Side-chain replacements in a minibinder against a Bacillaceae AMP-binding enzyme

The site on this AMP-binding enzyme from Bacillaceae posed a mixed chemical problem. Exposed hydrophobic loop residues lay beside acidic and polar groups, so a binder had to cover nonpolar surface while leaving nearby charges solvated or paired. All structures and outcomes here came from computation, and none from an assay.

Target sequence: MIRHRGENVSSYQVEDAINSHRSVQVSAVFPIPAQEGDEDDIAAYIVLKPNEDETTDSIIQFLKGELPLFMLPNHVRFIEDLPRTPTNKTEKFKLKKLLSEELACDS

Starting binder, a helical protein of 87 residues: SEEDEEILKKYSNMSREEFYALDEDERDAVVALFIADFAERRAAQYRAEGDYEKAREKARKYARAYALYRKYLRIYRRKLRRRRRRQ

Co-folded model of the target and the binder:
Amino acid sequence: MIRHRGENVSSYQVEDAINSHRSVQVSAVFPIPAQEGDEDDIAAYIVLKPNEDETTDSIIQFLKGELPLFMLPNHVRFIEDLPRTPTNKTEKFKLKKLLSEELACDS
Amino acid sequence: SEEDEEILKKYSNMSREEFYALDEDERDAVVALFIADFAERRAAQYRAEGDYEKAREKARKYARAYALYRKYLRIYRRKLRRRRRRQ
């Protein structure tokens, strides 16, 4: 799927690019409403492999070599593990809620 | 192809704001081409590493994305030709 609601960036493509990084174990990418404007932002939660240490900047620099600028995530967070269903599918709605609450802080 | 590479270069540094202002079919074509390009590069990488299962997966993704790219590019170009005739 190459289109998502109001944005022409495939979440799965961004996930594939992040997951190609040698330090990344797995990631979850999803759209989230922007603080300003009508278009969604791109959010990424990243689980690093054990004993790896990366920053948002190091991940973004890597992605600039893999993706066009319009596909780069606006929000990057690191997490110890992704929330999953009993069938091992990522529960992106929990991550969306977590990020939305963080971004709405003090509003 | 050379045309495909020119498209990749043209849109590679476009901001998200500029990209979202484009025609819908143009956007779909560009996204599909970037997906195809990435898949092709990953297929070559996995083949060089001997991971032929992942290489085949990426090759299938390339084929699907490239077909969509050609479809949307054709739709967009037809739309442009019709728009010029009306103006």

Each mutant was built on the working design, the best up to that point, and compared with it. Replacements were carried forward only when predicted binding improved.

The first mutant carried F38N. In the binder's third helix, F38 lay against target Q13, D16, A17 and E66. With this replacement, predicted binding came out weaker. N38 only grazed Q13, D16 and E66, and a new hydrogen bond from binder R42 to target S20 did not compensate. The small amide probably left uncovered much of what the ring had buried.

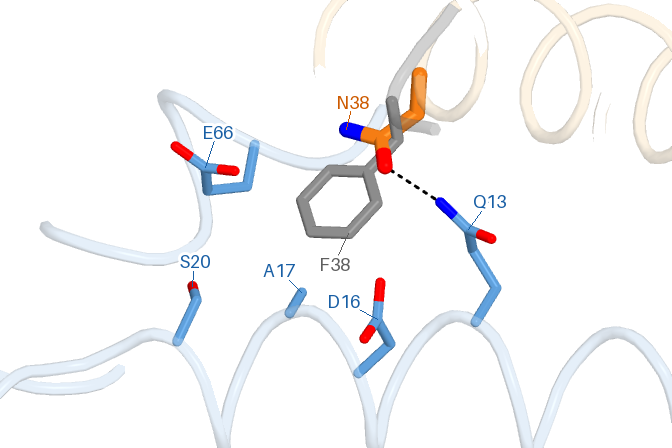
F38N near target Q13, D16, A17 and E66, with the old side chain gray, the new one orange and target residues blue. The close-ups each come from a single predicted structure, whose polar contacts are dashed; a bond that most other predictions lack is treated as absent in the text.

V30N and F38Y were tried together. V30, also in the third helix, touched target F70, while F38 covered the patch around target Q13. The pair was predicted to be strongly destabilizing for binding. N30 made no lasting contact. Y38 hydrogen-bonded to target D16 but left A17 and E66, and binder K61 lost its bonds to target Q13 and D16. Either added polar group could have been responsible.

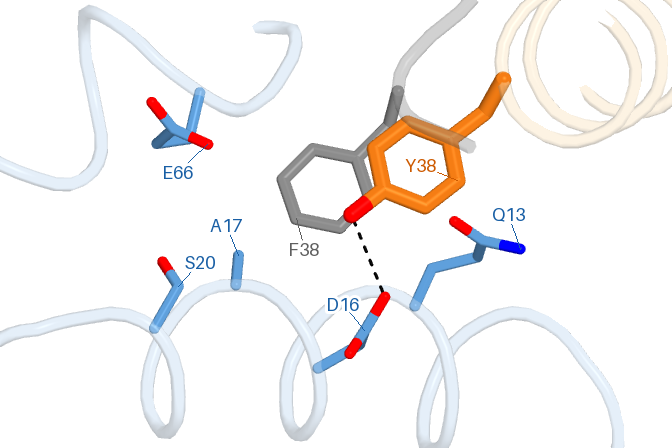
F38Y beside target Q13, D16, A17 and E66.

K58M and K61S altered the binder's fourth helix, where both lysines formed salt bridges with target D16 and K61 also hydrogen-bonded to target Q13. The mutant's affinity was estimated to be close to that of the working design. M58 had no stable partner and S61 only brushed target V9, but the binder shifted, pairing its R27 with target E39. Such new contacts may have offset the lost bridges.

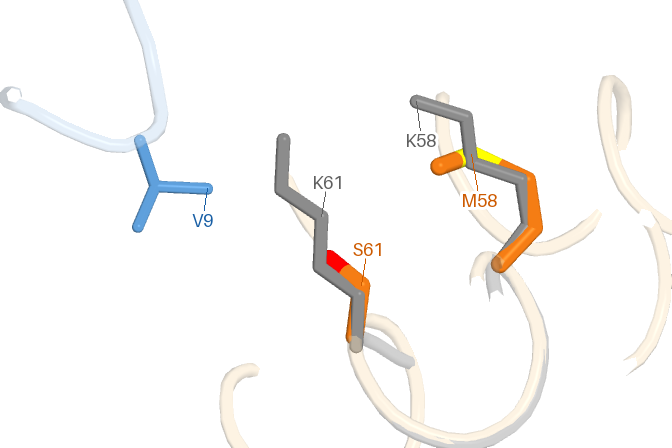
K58M and K61S near target V9, with the old binder laid onto the new pose.

F34M and F38Q replaced two rings of the third helix, F34 lying against target P68 and F70, and F38 against target Q13, D16, A17 and E66. Modelled binding came out far weaker, and the binder could not be placed reliably. Flexible chains were plausibly poor substitutes for flat rings, although the two effects could not be separated.

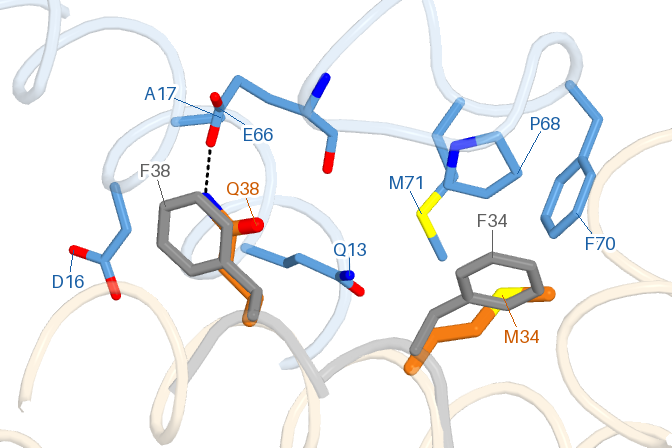
F34M and F38Q among target Q13, D16, A17, E66, P68 and F70.

R27Y removed a positive charge in the third helix that sat close to the like charge of target R3. The replacement was computed to be highly destabilizing for binding, and no dependable pose emerged. Relieving the repulsion might have been expected to help, and the contacts did not explain the loss.

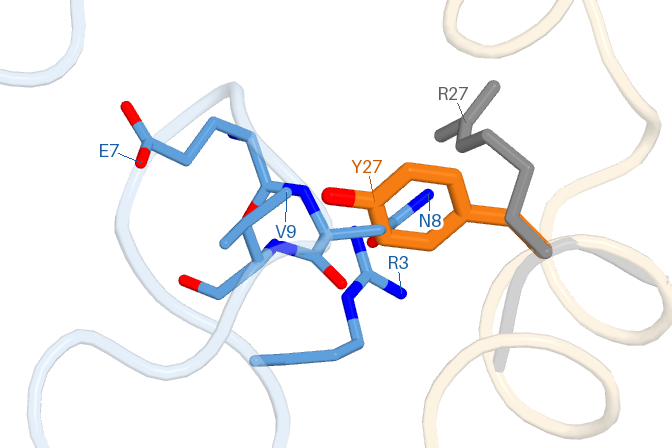
R27Y near target R3, E7, N8 and V9, with the mutant laid onto the earlier design's pose.

F19Y, in the second helix, was combined with F34I. Both original rings touched target F70, and F34 also met target P68. Affinity was estimated to be far below that of the working design, with the binder's placement uncertain. Branched isoleucine may have fitted poorly in the space of a ring, but neither replacement was isolated here.

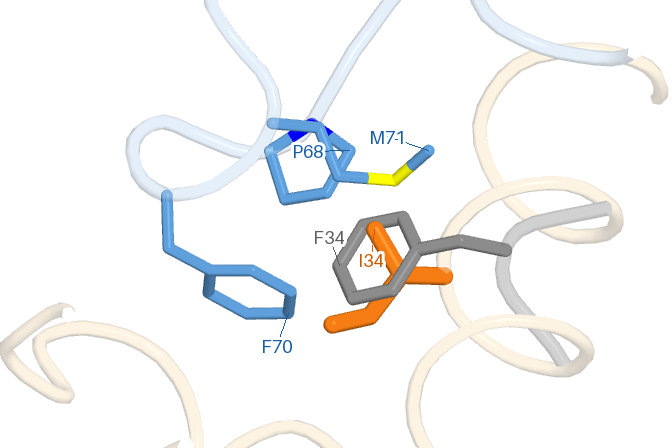
F34I beside target P68, F70 and M71.

F34L alone then replaced the ring that met target P68 and F70. With leucine there, predicted binding came out much weaker, and no credible complex formed. Because leucine is also hydrophobic, the result suggested that this position needed the size or flat face of phenylalanine.

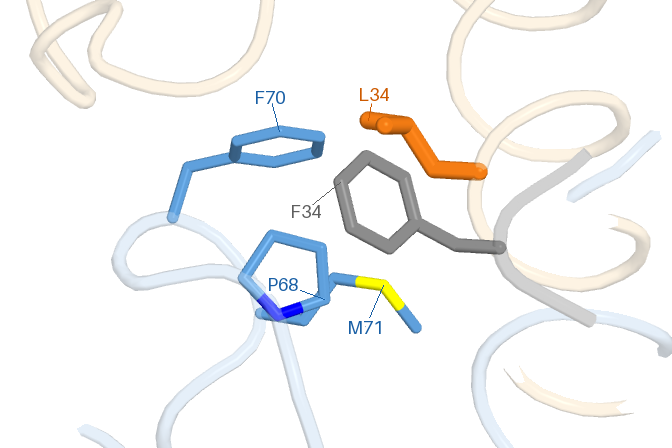
F34L beside target P68, F70 and M71.

M14L was paired with F34M. Binder M14, in the loop after the first helix, only skimmed target L69 and F70, whereas F34 rested on target P68 and F70. The combination was predicted to destabilize binding severely and gave no trustworthy pose. This was consistent with a need for the ring at 34, leaving the effect of M14L unknown.

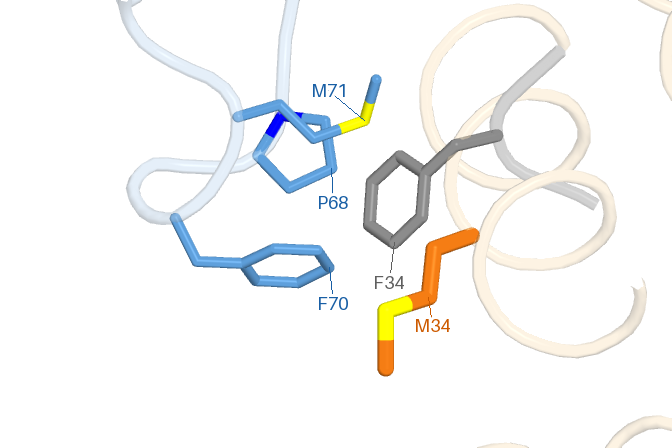
F34M beside target P68, F70 and M71.

F19W enlarged the second-helix ring that contacted target F70. The mutant's estimated affinity was far lower than that of the working design. No well-defined pose was found, so crowding by the wider indole ring was only a possible explanation.

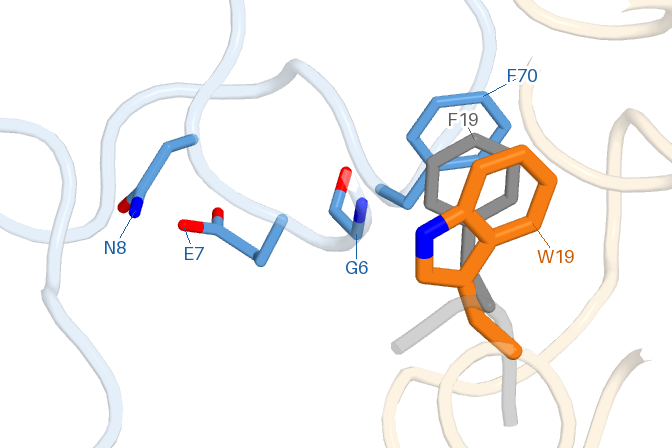
F19W near target G6, E7, N8 and F70.

R16H was combined with F34Q. Binder R16, in the second helix, lay against target I42 and F70, formed a salt bridge with D41, and hydrogen-bonded to N74 and the D40 backbone. Binder F34 covered target P68 and F70. Computed binding came out far weaker, without a reliable pose. Losing the ring at 34 may have sufficed, though histidine also lacks the reach of arginine.

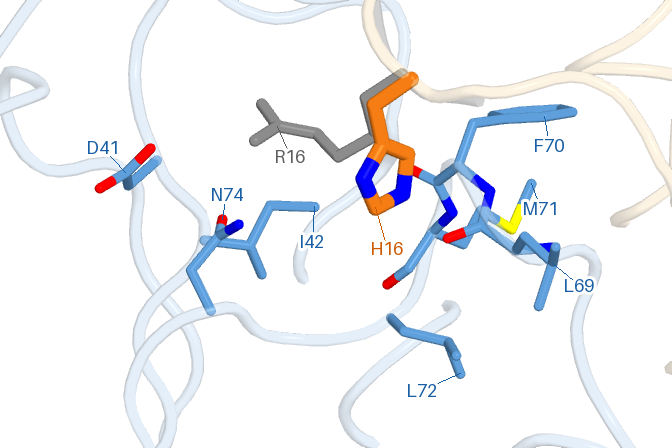
R16H near target D41, I42, F70 and N74, with the mutant laid onto the earlier design's pose.

F38K put a positive charge in place of the ring spanning target Q13, D16, A17 and E66. It was predicted to be strongly destabilizing for binding, and the binder found no settled position. Despite the nearby acids, this patch appeared to favor nonpolar coverage over a complementary charge.

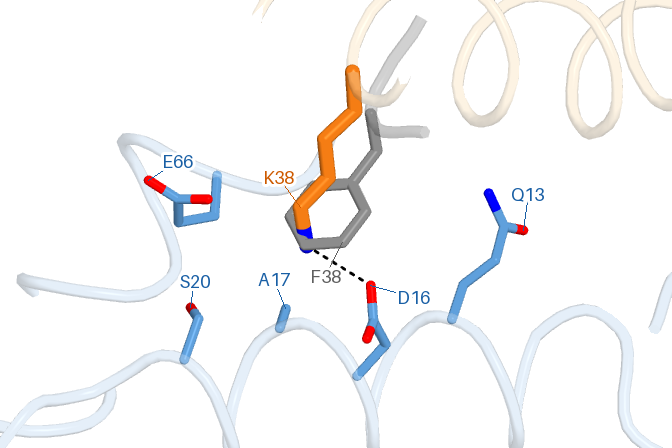
F38K beside target Q13, D16, A17 and E66.

R16K kept the charge of the arginine that contacted target D40, D41, I42, F70 and N74. The mutant's affinity was estimated to be higher, and it became the working design. K16 retained the contacts with I42 and F70 and the hydrogen bond to N74, but gave up D40 and D41. Its slimmer tip may have fitted more easily, although the contacts alone did not account for the gain.

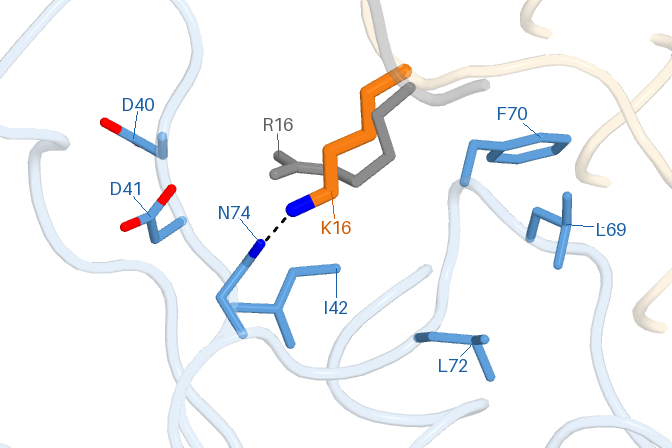
R16K among target D40, D41, I42, F70 and N74.

S12K and F19Y were introduced next. Binder S12, in the first helix, shared a backbone hydrogen bond with target L69, and F19 touched target F70. Predicted binding came out stronger, and both replacements were carried forward. K12 kept the backbone bond and added hydrogen bonds to the backbones of target K64 and L67. Y19 stayed against target F70, though binder F34 lost that contact. An amine reaching exposed carbonyls near a helix end offered a plausible reason, but the replacements were not tested separately.

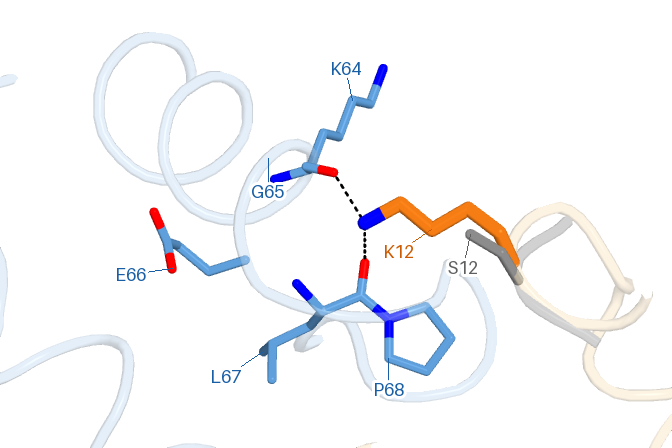
S12K beside target K64, G65, E66, L67 and P68.

R27Q was combined with K58Y. Binder R27 by then had no persistent target contact, and K58 formed a salt bridge with target D16. The pair was predicted to be stabilizing for binding and joined the working design. Q27 remained unengaged, while Y58 both lay against D16 and hydrogen-bonded to it. Binder R42 traded its bridge to target E66 for contact with S20. Tyrosine may have helped by covering surface while keeping a polar bond, though Q27 could also have contributed.

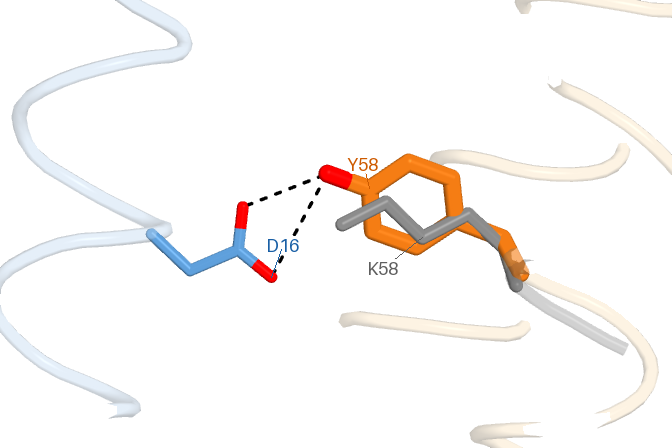
K58Y beside target D16.

Y58H replaced the tyrosine that touched and hydrogen-bonded to target D16. Affinity was estimated to be lower than that of the working design. H58 made no sustained contact, probably because it was too short to reach the aspartate. This supported a contribution from Y58 itself.

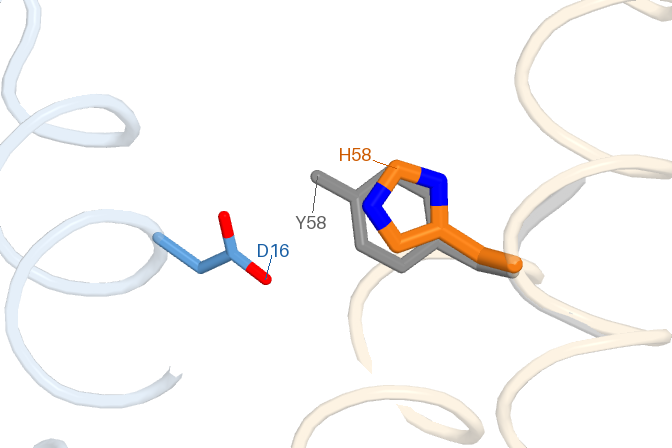
Y58H beside target D16.

Y19F and D28T followed. Binder Y19 rested against target F70, and D28, in the third helix, no longer had a regular partner. Modelled binding came out about equal, so neither was retained. F19 still met target F70, binder F34 regained that contact, and T28 lightly touched target R5. The hydroxyl at 19 therefore seemed dispensable, which hinted that K12 had supplied the earlier gain.

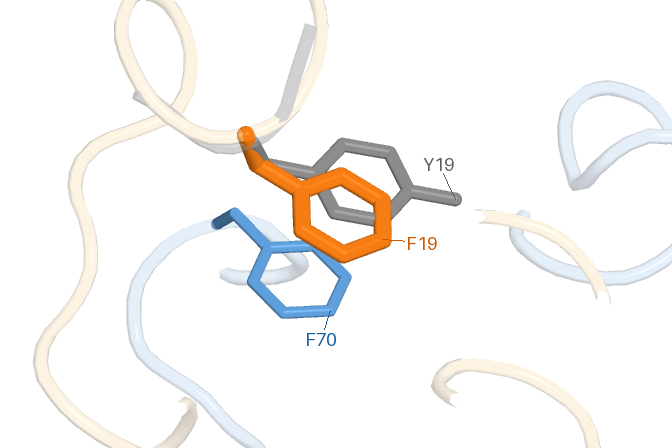
Y19F beside target F70.

K12V was paired with V31Y. Binder K12 bonded to the backbones of target K64, L67 and L69, and V31, in the third helix, touched target F70. The combination was computed to be highly destabilizing for binding. V12 kept only the L69 bond. Y31 reached target G6, V9, S10 and M71, but the binder shifted and its M14 lost a backbone bond to target F70. The missing amine, displacement by the larger ring, or both may have outweighed the new contacts.

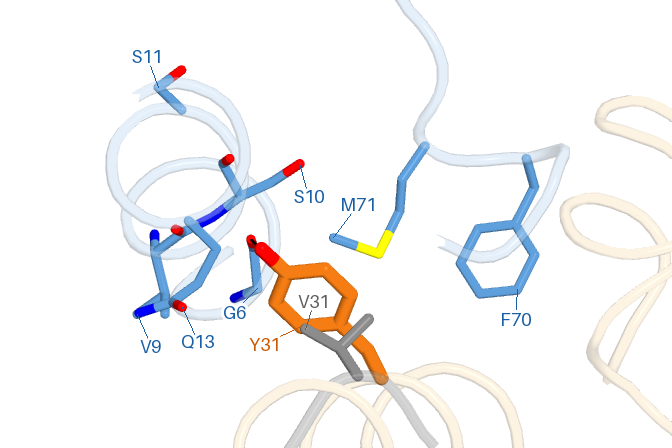
V31Y among target G6, V9, S10, F70 and M71.

F38T shortened the side chain that covered target Q13, D16, A17 and E66. The mutant's estimated affinity fell far below that of the working design. T38 made only glancing contact with Q13 and E66, while binder R41 and R42 lost target E66 and S20, respectively. A new salt bridge from binder D25 to target R5 apparently could not replace the coverage given by the ring.

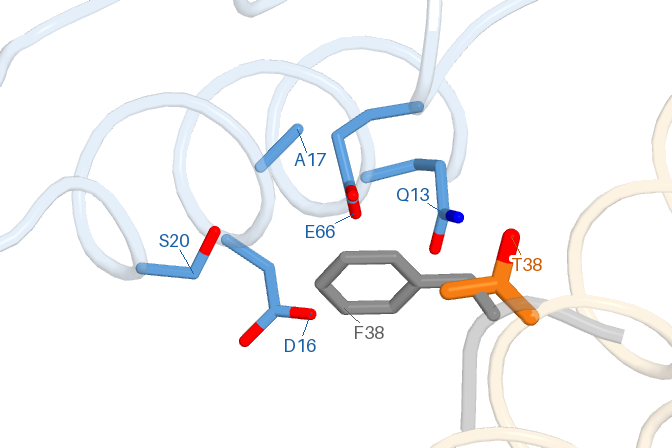
F38T beside target Q13, D16, A17, S20 and E66.

V30L lengthened a nonpolar side chain that touched target F70. With it, predicted binding came out much weaker, and no convincing pose remained. Together with the mutant containing V30N, this suggested a tight space suited to valine.

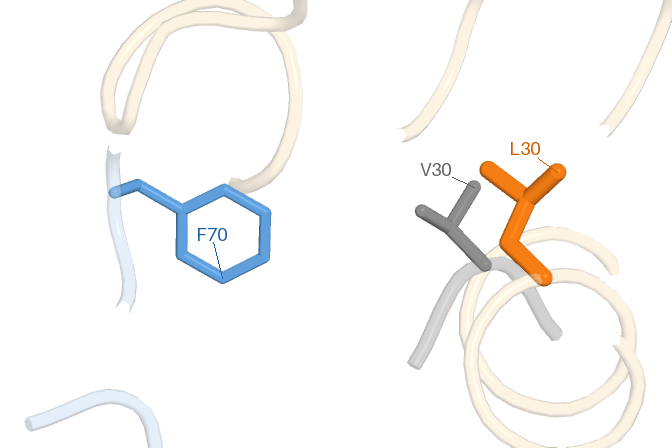
V30L beside target F70.

The best design overall was the one obtained with R27Q and K58Y, which also carried S12K, R16K and F19Y. Its interface was modelled with confidence, and its predicted binding was far stronger than that of the starting binder.

Final sequence: SEEDEEILKKYKNMSKEEYYALDEDEQDAVVALFIADFAERRAAQYRAEGDYEKAREYARKYARAYALYRKYLRIYRRKLRRRRRRQ

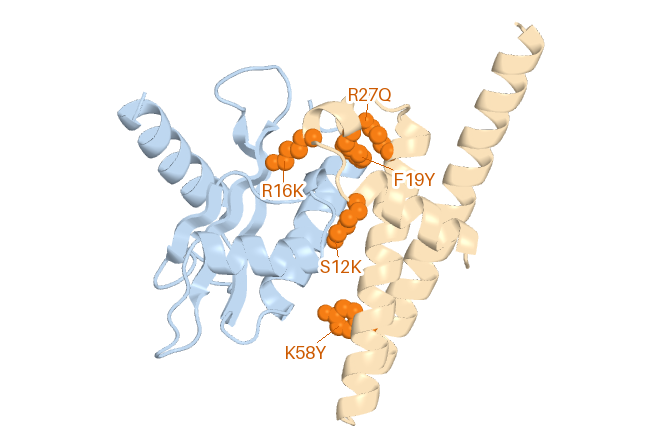
The final complex, with the target pale blue, the binder pale orange and side chains differing from the start as orange spheres.

Overall, the predictions favored a close nonpolar fit around target P68 and F70, using phenylalanine at binder position 34, valine at 30 and 31, and phenylalanine or tyrosine at 19. They also favored phenylalanine at 38, across target Q13, D16, A17 and E66. Around these anchors, the preferred polar residues were lysine at 16 against target I42, F70 and N74, lysine at 12 reaching the backbone of target K64 and L67, and tyrosine at 58 meeting target D16.

The predictions disfavored every substitute tried for the rings at 34 and 38, as well as tryptophan at 19, tyrosine at 27, leucine at 30 and histidine at 58. Several salt bridges appeared expendable, and extra polar contacts did not rescue designs that lost coverage at position 38.